Q: The target is the quinol monooxygenase YgiN from Microbulbifer: MDGYTVSVVFEANNDQVEEMEEVVKDVYLPSIRESGMREYRWYRSRQNPNTFLLFMTWDSQAAFQAHVNTPHIQKAEADFVSKGILVKPAPESYWQYIKP

The starting antibody Fv, with heavy (HC) and light (LC) chains each numbered sequentially, is: VH: EVQLVESGGDLVKPGGSLKLSCAASGFTRPALAMSWVRQTPDKRLEWVATILNYDGKTYYPDSVKGRFTISRDNAKNTLYLQMSSLKSEDSAMYYCARLIFSFSGWTYYWGQGTLVTVSA VL: DIVMTQSPSSLTVTAGEKVTMSCTSSQSNKKAERGNKLLTWYQQKPGQPPKVLIYWISYRHSGVPDRFTGSGSGTDFTLTISSVQAEDLAVYYCQNFRGSPQTFGGGTKLELK

Predicted starting complex, target first:
């Protein structure tokens, strides 16, 4: 299955989990309405309650680039900085679909 | 190749006005924020103004609030600093700084600076 | 307002020596400590603009040699150069990124003997 798949693991400061949840709520609906969105799912780690996974697939790399340029993602990034939500940087991981 | 180029620095008398520009090119990710930071002759760095990309809100330290205005023209990829009521302590090298945030990290890109001298 | 204090103001060392410089934030409450995690170190070589060296206290920016190490927590932060090279001659600044006002330390000038 083609597409452009990206994941991010966010580790929130233990006393910033509610702020992280607010960011998740704020970005979810605008993101699933974007052109070229195939999947946009947030998960909470079962092992570490401060850890969140974002897993997303876009029609193309260009659709992903348009996503990162939206006002709702820019606001989320500003909130991460101004509120100091993350423990550490959250690098993007890129995935290729494997059809078994 | 990413580039930030400041311009508009000049010699100006106290009480005068000056408008600085910063042209951005080569960036593939939007700025989270754009800032002006100045370096005084004693090499001290001082934050001067910030504009947030997503909502356009602006922030200033008390030392320049009411005298300086940061603005942008997104169509031209250009940041501005309008300075008025200039004082001798405003003499500095003015740097444009662009904050690019990605989830992998962030970086602050600095231009080469433009020199402002306020002198009688 | 947060004050970032750097020490020493200057260092003169021999190439190959280990160098340590410090940066201290005036605020220690929980909100300030979260903001202090965005602590950034800059290197400014003579005649050049500052460039990011270390962000998030301890993460090296792309292309920064491993001899540069950032560390610290709470209000106290350290930049270490394990074996100083000639190209490391610069002024080093720390900055707290959080909020307004953004503040820089006064700098530490590194010179080689």
């Amino acid at each position: 299955m083609d597409g452009y798949t990206v994941s991010v693991v966010f580790e929130a400061n233990n006393d910033q989990v509610e702020e992280m949840e607010e960011v998740v709520k704020d970005v979810y609906l605008p993101s699933i309405r974007e052109s070229g969105m195939r999947e946009y799912r947030w998960y909470r780690s079962r092992q570490n309650p401060n850890t969140f996974l974002l897993f997303m697939t876009w029609d193309s790399q260009a659709a992903f680039q348009a996503h990162v340029n939206t006002p709702h993602i820019q606001k989320a990034e500003a909130d991460f900085v101004s509120k100091g939500i993350l423990v550490k940087p959250a690098p993007e991981s890129y995935w290729q679909y494997i059809k078994p | 190749e990413v580039q930030l180029v400041e311009s508009g620095g000049d010699l100006v008398k106290p009480g005068g006005s000056l408008k600085l520009s910063c042209a951005a090119s080569g960036f593939t990710r939007p700025a989270l924020a754009m800032s002006w930071v100045r370096q005084t002759p004693d090499k001290r760095l001082e934050w001067v103004a910030t504009i947030l990309n997503y909502d356009g809100k602006t922030y200033y330290p008390d030392s320049v609030k009411g005298r300086f205005t940061i603005s942008r023209d997104n169509a031209k990829n250009t940041l501005y600093l309008q300075m008025s009521s200039l004082k001798s302590e405003d003499s500095a090298m003015y740097y444009c700084a662009r904050l690019i945030f990605s989830f992998s990290g962030w970086t602050y890109y600095w231009g080469q600076g433009t020199l402002v001298t306020v002198s009688a | 307002d947060i004050v970032m204090t750097q020490s020493p103001s200057s260092l003169t060392v021999t190439a190959g020596e280990k160098v340590t410089m410090s940066c201290t934030s005036s605020q220690s409450n929980k909100k300030a400590e979260r903001g202090n995690k965005l602590l950034t170190w800059y290197q400014q070589k003579p005649g050049q603009p500052p460039k990011v060296l270390i962000y998030w206290i301890s993460y090296r920016h792309s292309g920064v040699p491993d001899r540069f190490t950032g560390s610290g927590s709470g209000t106290d932060f350290t930049l270490t150069i394990s074996s100083v090279q000639a190209e490391d001659l610069a002024v080093y600044y720390c900055q707290n990124f959080r909020g307004s006002p953004q503040t820089f330390g006064g700098g530490t000038k590194l010179e080689l003997k």

A: All structures and outcomes here are computed, with each swap's effect inferred from a predicted interface and never measured.

Q: What does HC F101Y do?

A: Predicted binding is unchanged. In CDR-H3, phenylalanine lies against target E77, F80 and V81. Tyrosine keeps E77 and V81 but loses F80, and its hydroxyl brings no apparent benefit. The starting design remains the running best.

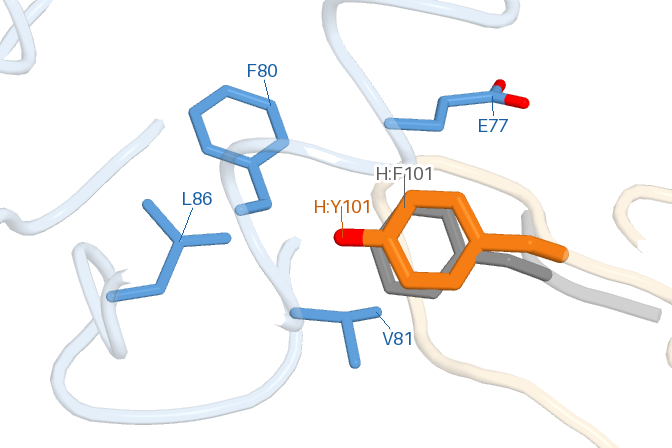
HC F101Y near target E77, F80 and V81, with the old side chain gray, the new one orange and the target's residues blue. Only one of the repeated predictions is pictured each time, with dashes for its possible hydrogen bonds; the discussion ignores those that don't recur across predictions.

Q: How about HC S104W + LC R98I?

A: Predicted affinity holds level. HC S104 makes a backbone hydrogen bond with target A90 and touches P91, whereas tryptophan only grazes P89 and P91. In CDR-L3, isoleucine gives up arginine's hydrogen bond to the target S82 backbone, and LC L38 leaves target V81. These contacts seem dispensable, but neither swap is kept.

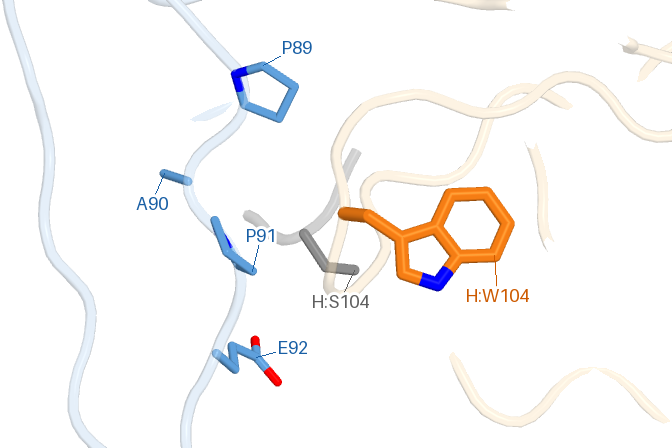
HC S104W beside target P89, A90 and P91.

Q: What happens with HC P30K + HC S104M?

A: Predicted binding is improved, making this the running best. In CDR-H1, proline rests on target N69 and Q74, while lysine hydrogen-bonds to both through its backbone. HC T28 and A31 gain backbone bonds to target N69 and Q74 respectively, and HC L32 reaches Q74. Methionine loses serine's contacts and finds no stable partner. Removing proline frees a backbone NH and may let the loop settle, though the paired swaps leave the credit uncertain.

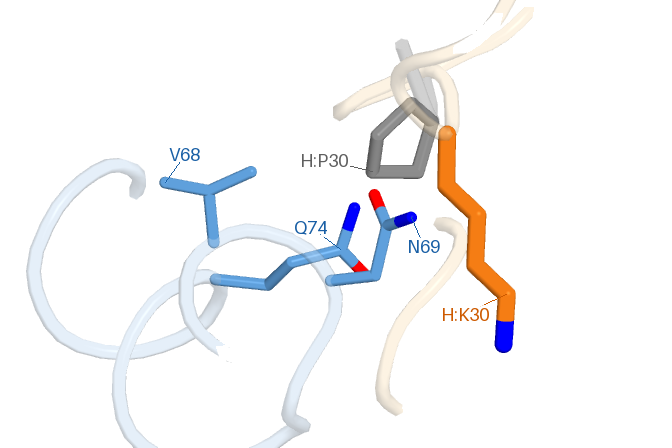
HC P30K with target V68, N69 and Q74.

Q: And HC K30Q + LC W56D?

A: Predicted affinity falls sharply, so both are dropped. Glutamine keeps the backbone bond to target N69 but not Q74, and the bonds from HC T28 and A31 disappear. In CDR-L2, tryptophan covers target L86, V87, K88 and P89, while aspartate merely brushes P89. A small charged group is a poor cover for this largely nonpolar stretch, although either swap could contribute.

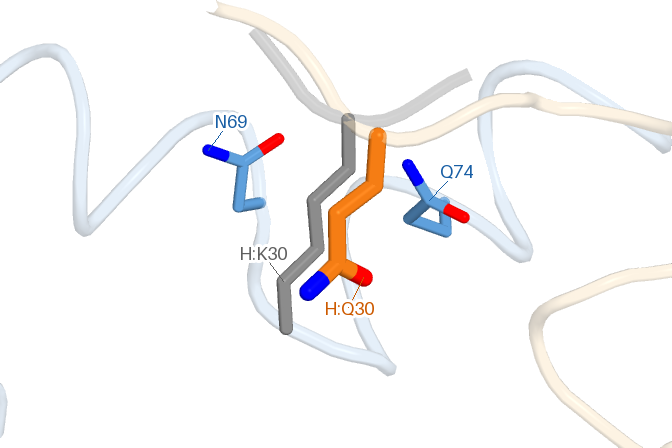
HC K30Q next to target N69 and Q74.

Q: What comes of HC R29I + LC L38I?

A: The pair is predicted to impair binding severely and is discarded. HC R29 had lain against target V68 and formed salt bridges with E77 and E92, while LC L38, in CDR-L1, touched target V81. The variant cannot be placed reliably, so its contacts are unknown. Losing a positive charge beside the glutamates is a plausible cause, but isoleucine's different branching at LC 38 may also matter.

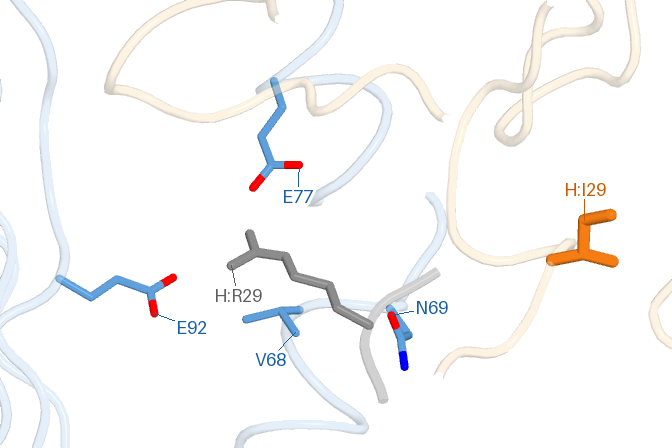
HC R29I, laid onto the earlier design's pose, with target V68, E77 and E92.

Q: What about HC A31I alone?

A: Predicted binding is reduced, and alanine stays. Its backbone bonds to target Q74, which isoleucine hardly reaches. HC T28 also loses target N69, HC R29 its bridge to target E77, and HC L32 its contact with target Q74. The bulkier, branched side chain probably disturbs how CDR-H1 sits.

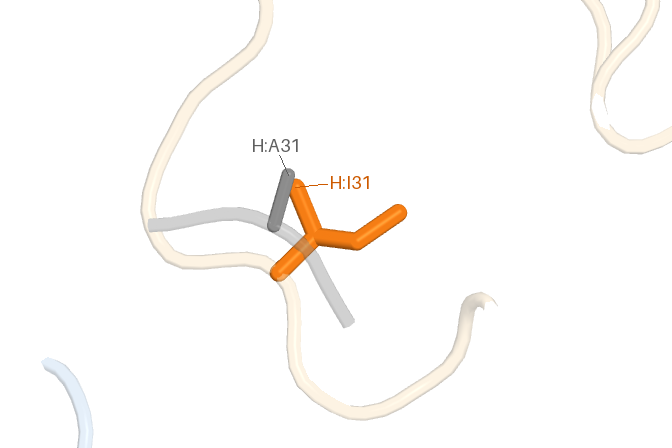
HC A31I, with no target residue close enough to be drawn.

Q: How does LC G35L fare?

A: Predicted affinity rises, and this becomes the running best. The CDR-L1 glycine has no lasting contact, but leucine leans on target K83. Neighboring LC R34 gains a hydrogen bond to the target K83 backbone and a contact with G84, although HC R29 loses its bridge to target E77. Leucine probably adds nonpolar contact while steadying a flexible loop.

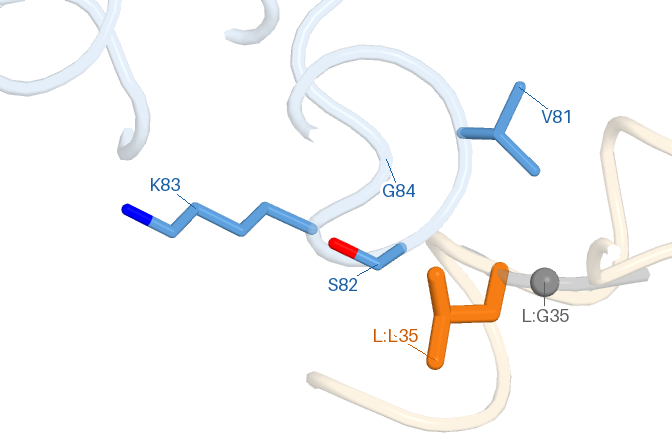
LC G35L beside target S82, K83 and G84.

Q: What follows from HC N53S + LC R34Q?

A: Together they lower predicted affinity, so neither is kept. In CDR-H2, asparagine hydrogen-bonds to target Q74, which the shorter serine scarcely meets. LC R34 forms a salt bridge with target D15, bonds to the K83 backbone and touches N13, Q16 and G84. Glutamine retains only a hydrogen bond to D15. HC K30 also loses its bond to target Q74. Lost reach or lost charge could each be responsible.

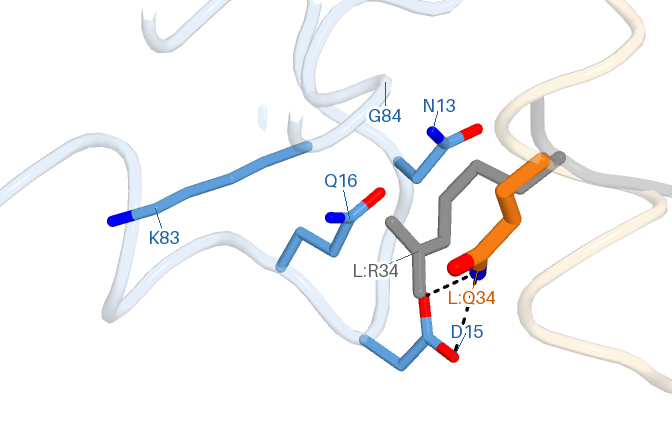
LC R34Q with target N13, D15, Q16, K83 and G84.

Q: What does LC L38F change?

A: Predicted binding stays about the same. Phenylalanine keeps leucine's contact with target V81 and adds G84. LC R34 trades its target N13 contact and K83 bond for a bond to Q16, and HC K30 loses its bond to target Q74. The ring seems to fit without a net gain, so leucine stays.

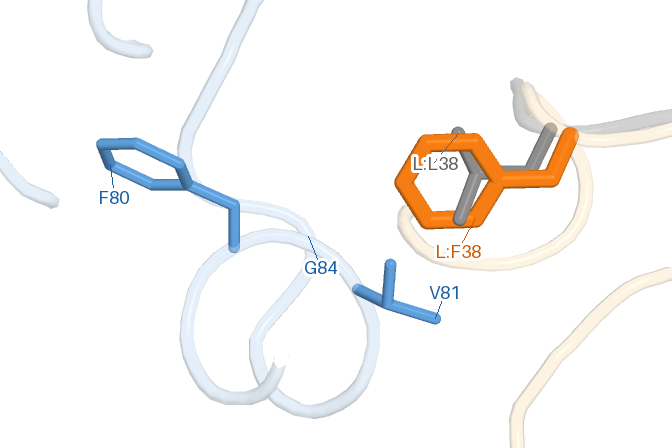
LC L38F near target F80, V81 and G84.

Q: And HC R29K?

A: There is no real shift in predicted affinity. Arginine touches target V68 and pairs with E92, while lysine pairs with E77 instead. HC F103 gains target V8 and A90, as HC K30 loses its target Q74 bond and LC Y55 leaves target P89. Either positive side chain apparently suits this acidic spot, and arginine remains.

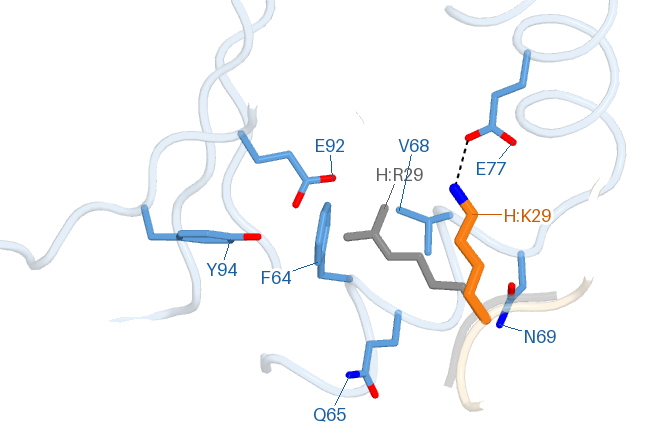
HC R29K with target V68, E77 and E92.

Q: What about HC F101V + HC G105D?

A: Predicted binding is unchanged, and the running best stands. HC F101 by now touches only target E77, and valine reaches both E77 and V81. Glycine just skims target P89, and aspartate finds no firm partner. Position 101 appears not to need a ring.

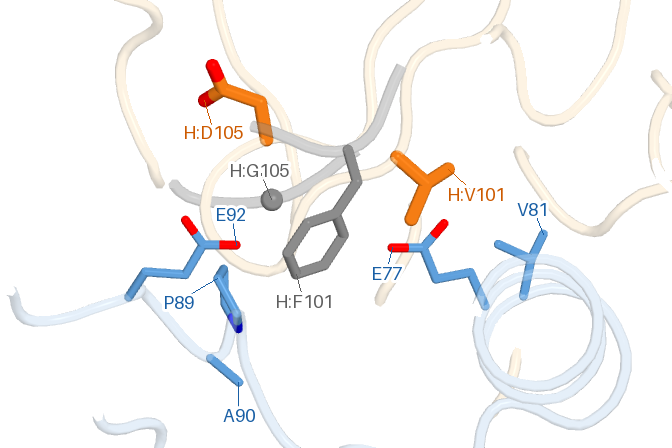
HC F101V + HC G105D near target E77, V81 and P89.

Q: How does HC F103W + LC G99L turn out?

A: This design is predicted to improve binding and takes over as the running best. At HC 103, phenylalanine touches only target E92 at this stage. Tryptophan nestles among target F10, V68, I73, E77, F80, A90 and E92, hydrogen-bonding to E92 and, backbone to backbone, to A90. In CDR-L3, leucine rests on target V81, which glycine hardly approached. HC T28 and K30 lose their respective bonds to target N69 and Q74, and HC Y54 leaves target A78. Both swaps plausibly bury nonpolar surface, so neither can claim the gain alone.

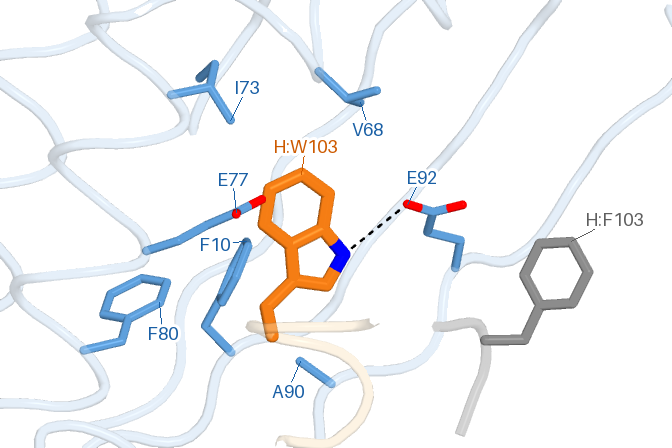
HC F103W, with the old binder laid onto the new pose, among target F10, V68, I73, F80, A90 and E92.

Q: What is the effect of LC K37S + LC L38W?

A: Predicted affinity falls, and both are set aside. Serine cannot keep lysine's hydrogen bond to target N13, and tryptophan touches only target V81, as leucine did. LC K30 picks up target D15, but HC W103 loses target I73 and HC W106 loses target F80. The missing bond could be the cause, as could a large ring crowding CDR-H3.

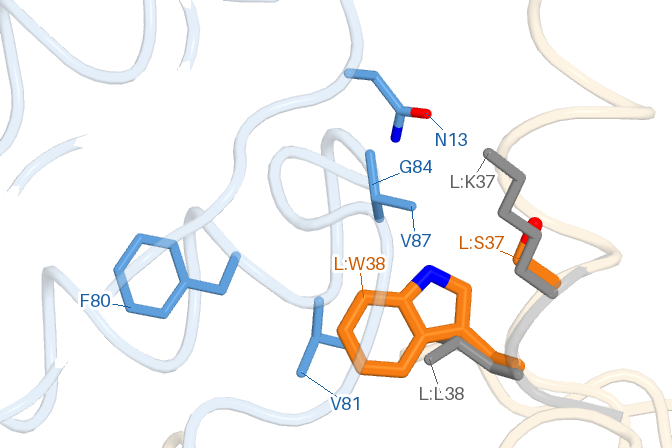
LC K37S + LC L38W with target N13, F80 and V81.

Q: And HC R29K + HC W103F?

A: Predicted binding is much as before, so neither is adopted. Lysine again pairs with target E77 in place of E92. Phenylalanine touches target V8, F10, F80 and A90 and keeps the backbone bond, while giving up V68, I73, E77 and E92. HC F101 replaces HC W106 on target F80. The smaller ring seems sufficient for this pocket.

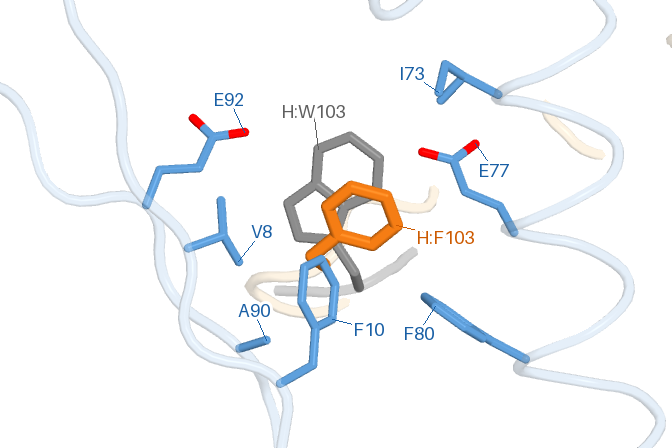
HC W103F among target V8, F10, F80 and A90.

Q: What about HC W103F + HC M104S?

A: Again predicted affinity holds steady, and the running best is retained. Phenylalanine keeps target F10, F80 and the A90 backbone bond. Methionine now touches target P91 and E92, and serine only P91. Tryptophan's wider reach looks optional, hinting that LC L99 mattered in the earlier gain, though it is never tested alone.

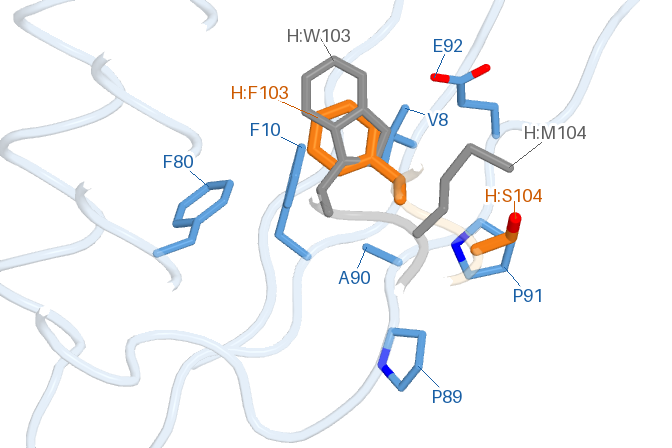
HC W103F + HC M104S with target F10, F80, A90 and P91.

Q: What does HC Y54R + LC Y59W do?

A: Predicted binding is greatly reduced, and the pair is dropped. The CDR-H2 tyrosine lies across target P71, Q74 and K75, whereas arginine touches only K75, a like charge. In CDR-L2, tryptophan keeps tyrosine's contact with target P89 and adds K88. Among other shifts, HC N53 loses its packing against target Q74, while HC T28 regains target N69. Replacing a flat ring with a positive charge beside lysine is the likelier cause, but it is not isolated.

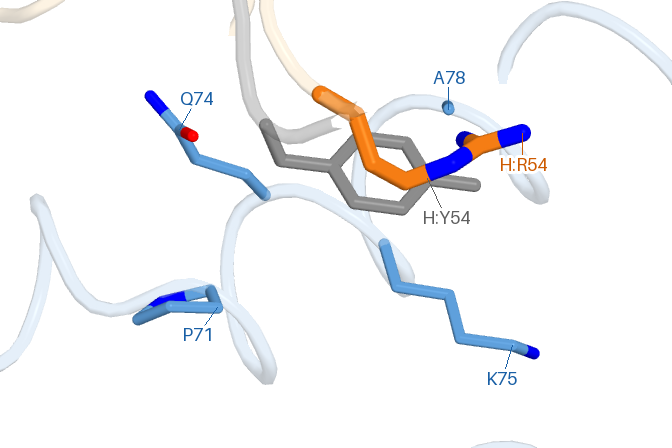
HC Y54R beside target P71, Q74 and K75.

Q: How about HC S102N + LC W56F?

A: The design leaves predicted affinity about where it was and is not carried forward. In CDR-H3, asparagine still touches target E77 but loses serine's hydrogen bond to it. Phenylalanine covers target V87, K88 and P89, giving up only L86. Set against the earlier aspartate design, this suggests that a ring matters more at LC 56 than its exact size.

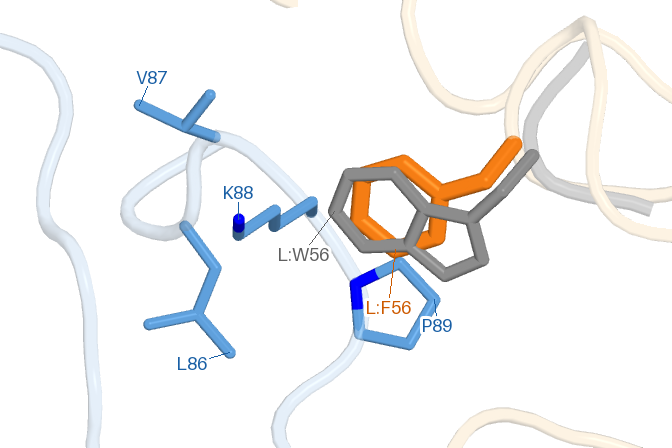
LC W56F over target L86, V87, K88 and P89.

Q: And HC M104S by itself?

A: Predicted binding is unchanged, so methionine stays. Serine keeps target P91 and loses E92, while HC F101 takes over target F80 and V81 from HC W106. Methionine seems to add little here, which points to HC P30K as the likelier source of their joint gain.

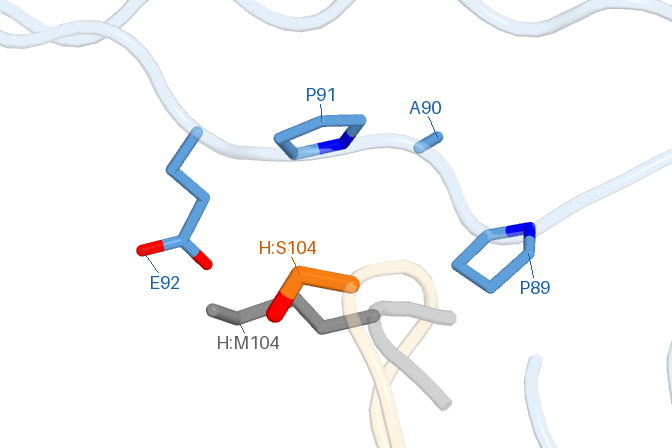
HC M104S near target P91 and E92.

Q: Which design is best overall?

A: It carries HC P30K + HC F103W + HC S104M + LC G35L + LC G99L. Its modelled interface is confident, and its predicted binding is far better than at the start: VH: EVQLVESGGDLVKPGGSLKLSCAASGFTRKALAMSWVRQTPDKRLEWVATILNYDGKTYYPDSVKGRFTISRDNAKNTLYLQMSSLKSEDSAMYYCARLIFSWMGWTYYWGQGTLVTVSA VL: DIVMTQSPSSLTVTAGEKVTMSCTSSQSNKKAERLNKLLTWYQQKPGQPPKVLIYWISYRHSGVPDRFTGSGSGTDFTLTISSVQAEDLAVYYCQNFRLSPQTFGGGTKLELK

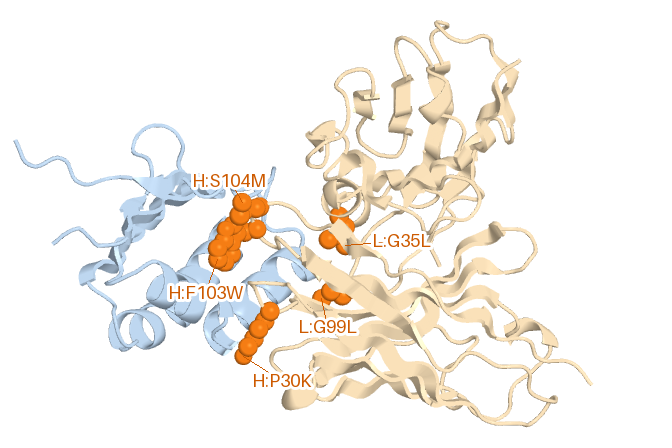
The final complex, with the target pale blue, the binder pale orange and the side chains that differ from the start as orange spheres.

Q: What does this target want from a binder?

A: The predictions favor nonpolar cover with well-placed polar partners. That means tryptophan or phenylalanine at HC 103 against target F10 and F80, and rings at HC 54 over target P71 to K75 and at LC 56 over target V87 to P89. Leucine suits LC 35 beside target K83, and probably LC 38 and 99 on target V81.

They also favor a CDR-H1 backbone free to bond with target N69 and Q74, with lysine over proline at HC 30 and a small alanine at HC 31. The preferred polar partners are arginine or lysine at HC 29 for target E77 or E92, HC N53 for target Q74, LC R34 for target D15 and LC K37 for target N13. HC 101 and 104 appear tolerant.

The clearest thing to avoid is branched bulk at HC 31. Paired swaps, where blame is less certain, also argue against charged replacements for the HC 54 and LC 56 rings, removing those polar partners, and isoleucine or tryptophan at LC 38.